# Fitting a nanobody loop to a GIY-YIG domain

An exposed protein strand poses a mixed chemical problem. Its backbone offers hydrogen bonds, its nonpolar side chains offer surface to bury, and the charges around it are already comfortable in water. A binder has to reconcile all three in a small space.

The target here is a bacterial GIY-YIG domain-containing protein, possibly just one domain of it, and the binder is a 126-residue nanobody. Every structure and outcome below comes from computation, with nothing measured at the bench.

Target sequence: MYYLYILKSGEDNRLYIGQTKDVEKRLLRHNLGMVKATRNRRPFELIFCKEYVTRKDAVKIERYLKSLKGGVQFNEVLKRWGVAKW

Starting nanobody: QVQLVESGGGLVQAGGSLRLSCAVSGRTSNIKSMGWFRQAPGKEREFVATIRWSSGNTLYADSVKGRFTISRDTAKNMVFLQMNSLKIEDTALYYCAVSSVQTDRPSSREALYNYWGQGTQVTVSS

Numbering runs sequentially along each chain and follows no antibody scheme. The nanobody begins with its CDR3 loop lying along the target strand around Ile47 to Glu51. A script chooses the mutations, all in the binder, and each variant is built on and compared with the reference, the best design so far.

## p.Leu112Trp

Q: Leu112 in CDR3 only grazes the target's Leu46. What does a tryptophan do here?

A: Computed binding stays about level. Trp112 rests against target Val23, Leu46 and Cys49, but the added contact brings no clear benefit, and the reference stands.

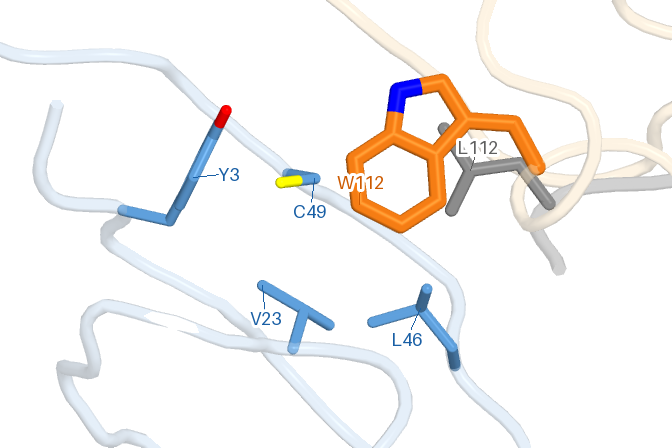
p.Leu112Trp near target Tyr3, Val23, Leu46 and Cys49, with the old side chain gray, the new one orange and target residues blue. In every panel, a dashed line is a polar contact in that particular model; the discussion ignores those that don't recur across predictions.

## p.Asp104His + p.Arg105Ala

Q: In CDR3, Asp104 forms a salt bridge with target Lys50, and Arg105 forms one with target Glu51. What happens with histidine and alanine in their places?

A: Predicted affinity falls sharply, and the variant has no reliable placement on the target. Removing both charge pairs is a plausible cause, though the two mutations cannot be weighed separately.

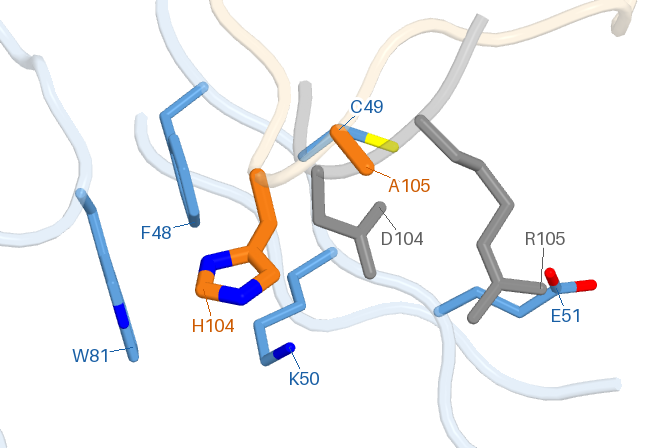
p.Asp104His + p.Arg105Ala beside target Phe48, Cys49, Lys50, Glu51 and Trp81.

## p.Arg105Tyr

Q: With Asp104 left alone, how does tyrosine compare with the arginine that pairs with target Glu51?

A: The predicted effect is negative, and the binding geometry becomes uncertain. Tyrosine has no positive charge to offer the glutamate, which may explain the loss. The starting design remains the reference.

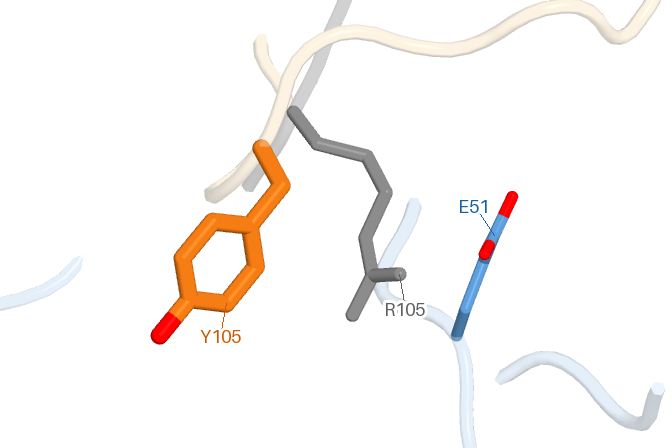
p.Arg105Tyr beside target Glu51.

## p.Arg109Lys

Q: Arg109 in CDR3 leans on target Tyr3. Does it matter if lysine supplies the charge instead?

A: Computed binding goes up, and this variant becomes the reference. Lys109 still lies against Tyr3, while the binder's Arg105 loses its salt bridge with target Glu51. These contacts do not account for the gain.

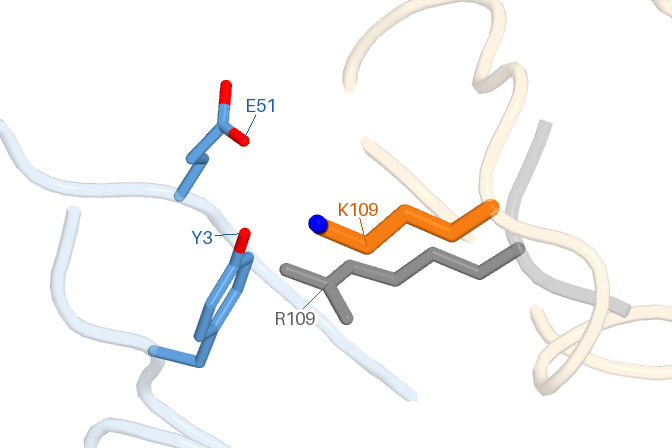
p.Arg109Lys with target Tyr3 and Glu51.

## p.Val101Met

Q: Val101 in CDR3 sits against target Leu46 and Phe48. What comes of methionine, another nonpolar residue?

A: Computed binding goes down steeply, leaving no trustworthy model of the complex. Valine is compact and its branched shape suits an extended backbone, so the longer, floppier methionine may simply fit poorly.

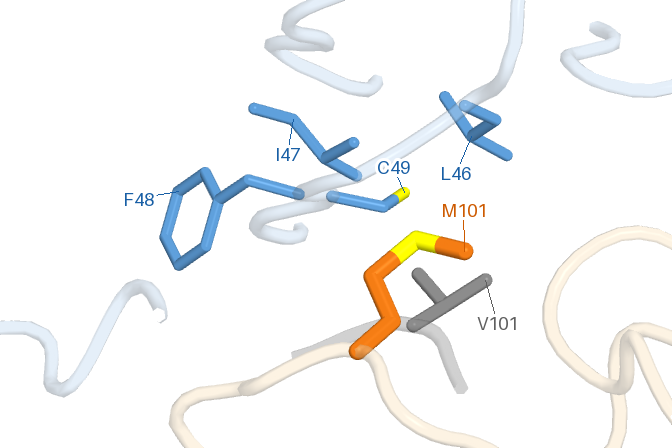
p.Val101Met next to target Leu46, Ile47, Phe48 and Cys49.

## p.Leu112Tyr

Q: In the current reference, Leu112 touches target Cys49. How does tyrosine fare there?

A: Predicted affinity is essentially unchanged, so leucine stays. Tyr112 meets target Leu46 and Cys49. The binder's Lys32 and Asp104 gain hydrogen bonds to the backbone of target Gly82 and Glu51, respectively, and its Val101 reaches Ile47. Meanwhile, binder Thr103 leaves Cys49 and Lys109 leaves Tyr3, so gains and losses may cancel.

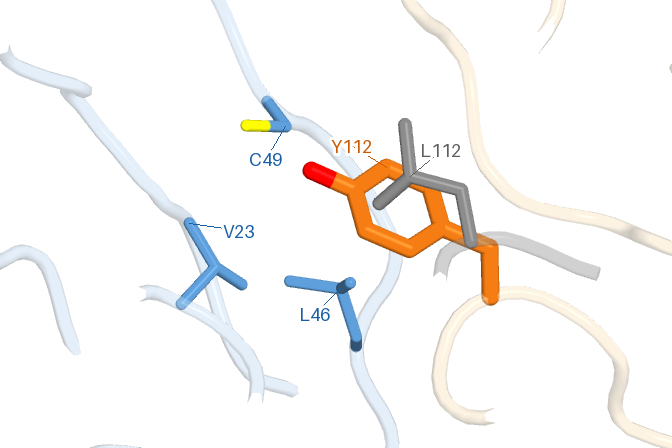
p.Leu112Tyr with target Val23, Leu46 and Cys49.

## p.Ser29Ile

Q: Ser29 in CDR1 has no lasting contact with the target. What is the effect of isoleucine?

A: The predicted effect is neutral. Ile29 also stays clear of the target, probably too far away to matter, and the mutation is not kept.

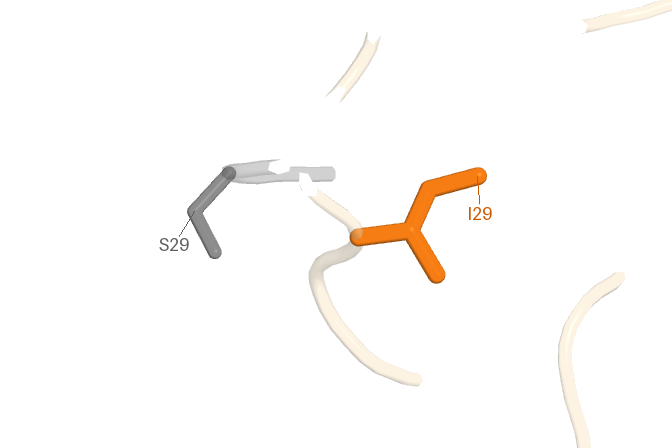
p.Ser29Ile, with the old binder laid onto the new pose and no target residue close enough to draw.

## p.Thr103Arg

Q: Thr103, in the stretch of CDR3 that follows the strand, touches target Cys49. What if it becomes arginine?

A: Predicted affinity falls a long way, and no dependable binding mode emerges. A long, charged side chain is probably hard to house so close to the target strand.

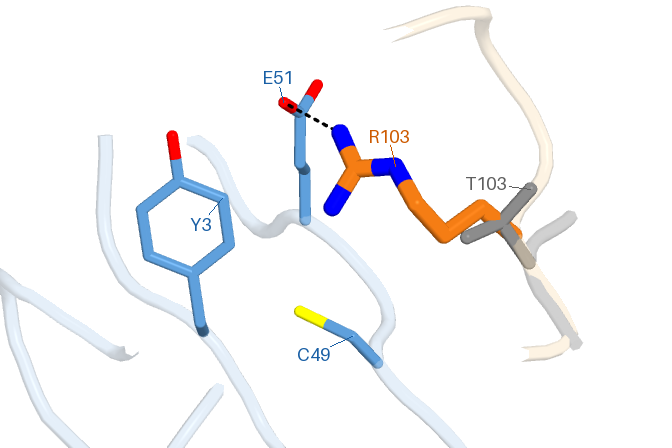
p.Thr103Arg among target Tyr3, Cys49 and Glu51.

## p.Gln102Pro

Q: Gln102 in CDR3 makes backbone-to-backbone hydrogen bonds with target Ile47 and Cys49. It also touches Phe48 and Gly82 and hydrogen-bonds to the backbone of Trp81. What does proline do here?

A: The predicted effect is strongly negative, with the binder's position left unresolved. Proline lacks a backbone NH and restricts the chain's shape, so it likely disrupts the strand pairing as well as removing the glutamine's side-chain contacts.

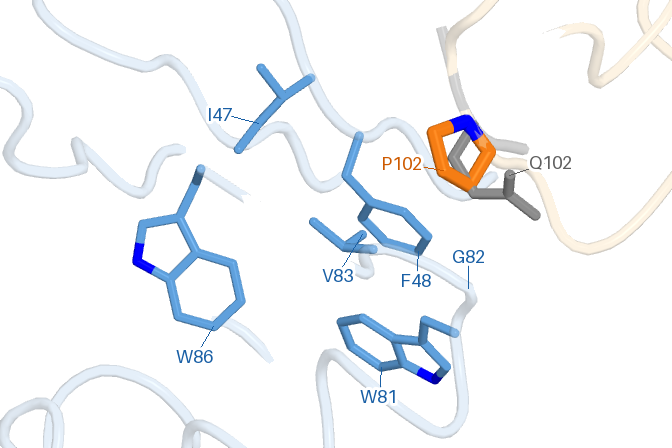
p.Gln102Pro with target Ile47, Phe48, Trp81, Gly82 and Val83.

## p.Lys109Ile

Q: Lys109 lies against target Tyr3. How does isoleucine compare?

A: Computed binding goes down heavily, and the complex cannot be modelled with confidence. Arginine and lysine both sit here in workable models, which suggests a need for length, positive charge or both. Lysine stays.

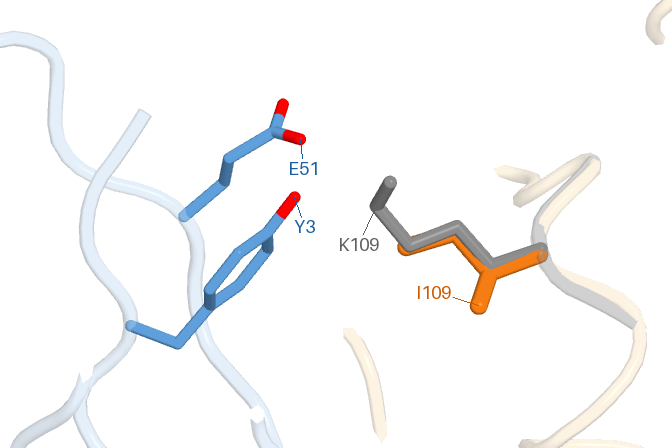
p.Lys109Ile near target Tyr3 and Glu51, with the variant laid onto the earlier design's pose.

## p.Ala111Trp

Q: Ala111 in CDR3 touches Glu24 on a target helix. What happens when its methyl group gives way to tryptophan's large ring system?

A: Predicted affinity rises, giving a new reference. Trp111 keeps the Glu24 contact and spreads across target Tyr3, Val23, Leu46 and Cys49. Covering this largely nonpolar patch between helix and strands seems to outweigh the contacts lost between binder Thr103 and Cys49 and between binder Lys109 and Tyr3.

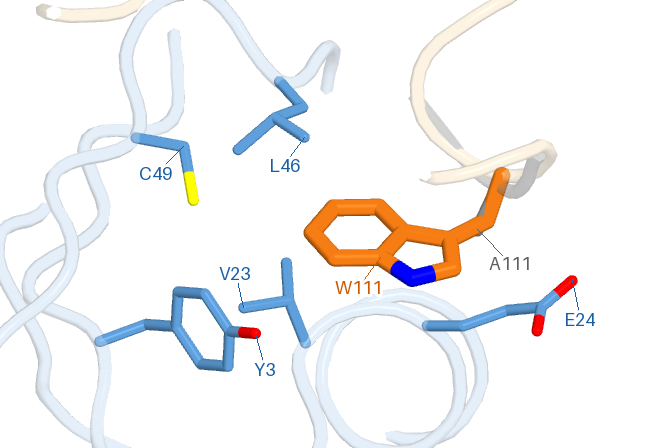
p.Ala111Trp with target Tyr3, Val23, Glu24, Leu46 and Cys49.

## p.Lys109Arg + p.Asn114Lys

Q: Lys109 now only brushes target Tyr3, and Asn114, also in CDR3, has no regular target partner. What follows from restoring Arg109 and introducing Lys114?

A: The predicted effect is positive, and both mutations are carried forward. Arg109 now forms a salt bridge with target Glu51, while Lys114 makes no persistent contact. The binder's Gln102 regains its hydrogen bond to the Trp81 backbone and touches Val83.

The salt bridge is an appealing explanation, but neither mutation is isolated. Since lysine earlier outperformed arginine at 109, the preference may depend on neighbors such as Trp111.

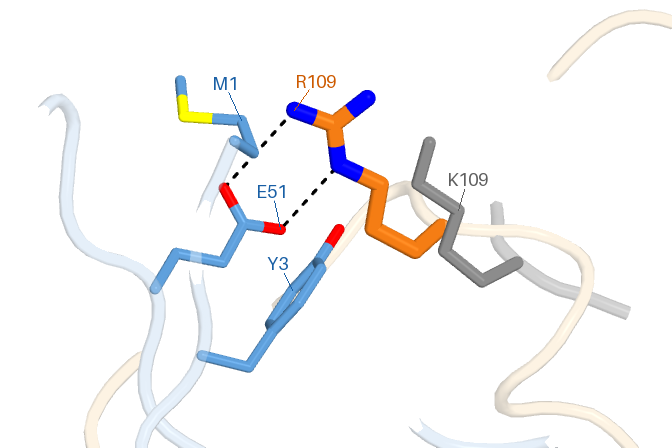
p.Lys109Arg with target Met1, Tyr3 and Glu51.

## p.Thr103Ser + p.Arg105Tyr

Q: Thr103 now lightly contacts target Phe48, Cys49 and Trp81, and Arg105 sits near the like charge of target Lys50. How do serine and tyrosine fare together?

A: Predicted affinity falls by a wide margin, so neither is kept. Ser103 hydrogen-bonds to the Cys49 backbone and Tyr105 lies against Glu51. However, binder Arg109 loses its close packing with Glu51, and Trp111 pulls away from Tyr3 and Cys49. The loop may have shifted unfavorably. Tyr105 also lowered computed binding in an earlier background, but the blame here cannot be divided.

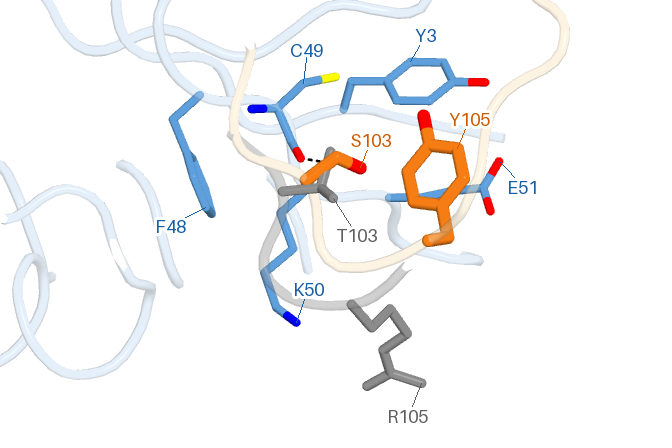
p.Thr103Ser + p.Arg105Tyr with target Tyr3, Phe48, Cys49, Lys50 and Glu51.

## p.Val101Tyr

Q: Val101 still rests on target Leu46 and Phe48. What does an aromatic ring do in its place?

A: Computed binding goes down, and valine stays. Tyr101 touches Leu46 but not Phe48. The binder's Gln102 trades its Trp81 hydrogen bond and Gly82 contact for interactions with target Ala84. Trp111 gains a hydrogen bond to Tyr3, while Arg109 loses its packing against Glu51. As with methionine, a larger residue seems to suit this spot less well.

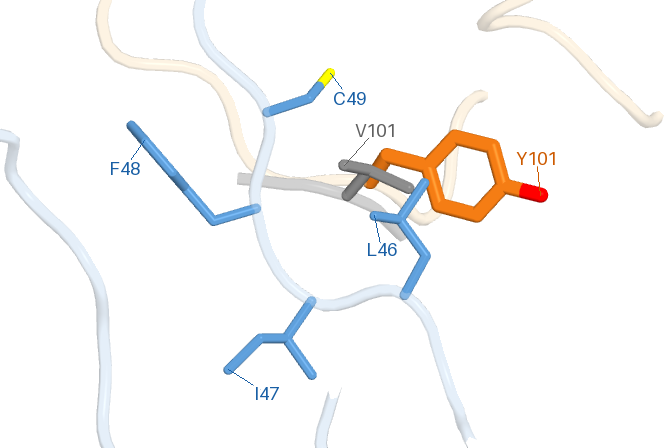
p.Val101Tyr next to target Leu46, Ile47, Phe48 and Cys49.

## p.Arg52Leu

Q: Arg52 in CDR2 makes only glancing contact with target Trp81. What is the result of switching to leucine?

A: Predicted affinity rises, and the variant takes over as the reference. Leu52 has no stable target contact, so the effect is probably indirect. Binder Thr103 settles back onto Cys49 and Arg105 no longer crowds target Lys50, although Gln102 loses its Trp81 hydrogen bond. Less charge repulsion may contribute.

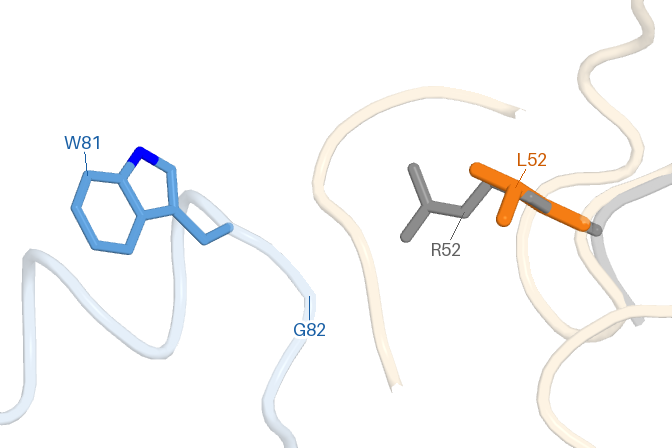
p.Arg52Leu near target Trp81 and Gly82.

## p.Asp104Leu

Q: Asp104 touches target Lys50 and Trp81 and forms a salt bridge with the lysine. How does leucine, similar in size but nonpolar, compare?

A: The predicted effect is severely negative, and the binder finds no convincing position. Leucine cannot pair with Lys50, which points to the negative charge as important and fits the earlier result with p.Asp104His + p.Arg105Ala. Aspartate stays.

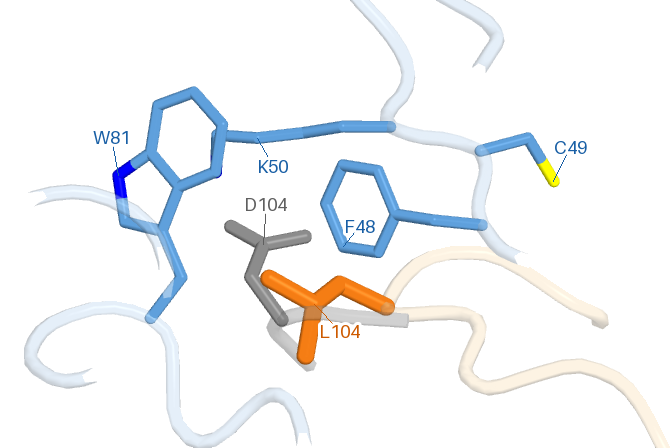
p.Asp104Leu with target Phe48, Cys49, Lys50 and Trp81.

## The resulting design

The best design overall is p.Arg52Leu + p.Ala111Trp + p.Asn114Lys, with position 109 back at its original arginine. Its computed binding is far above that of the start, and its interface is modelled with confidence. In this model, binder Lys114 also forms a salt bridge with target Glu24.

Final nanobody: QVQLVESGGGLVQAGGSLRLSCAVSGRTSNIKSMGWFRQAPGKEREFVATILWSSGNTLYADSVKGRFTISRDTAKNMVFLQMNSLKIEDTALYYCAVSSVQTDRPSSREWLYKYWGQGTQVTVSS

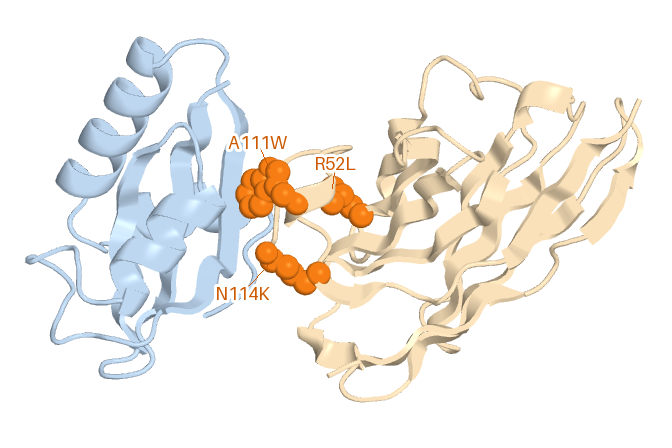
The whole final complex, with the target pale blue, the binder pale orange and side chains that differ from the start as orange spheres.

## What this target wants

The predictions favor a CDR3 that pairs with the target strand. At its center, binder Gln102 bonds backbone to backbone with target Ile47 and Cys49. Compact, branched residues are favored on either side: Val101 against target Leu46 and Phe48, and Thr103 against Cys49. Bulk pays off at binder position 111, where tryptophan covers target Tyr3, Val23, Glu24, Leu46 and Cys49.

Around that core, the models favor complementary charges. Binder position 104 calls for an acid facing target Lys50, and 109 for a long, basic side chain, with arginine reaching target Glu51 in the final design. Lys114 complements target Glu24, though its own contribution is never isolated. Away from the core, leucine is preferred to arginine at 52.

The predictions argue against proline at binder position 102, larger residues at 101, arginine at 103, loss of the acid at 104, tyrosine at 105 and isoleucine at 109. Aromatics at 112 and isoleucine at 29 leave computed binding about where it was.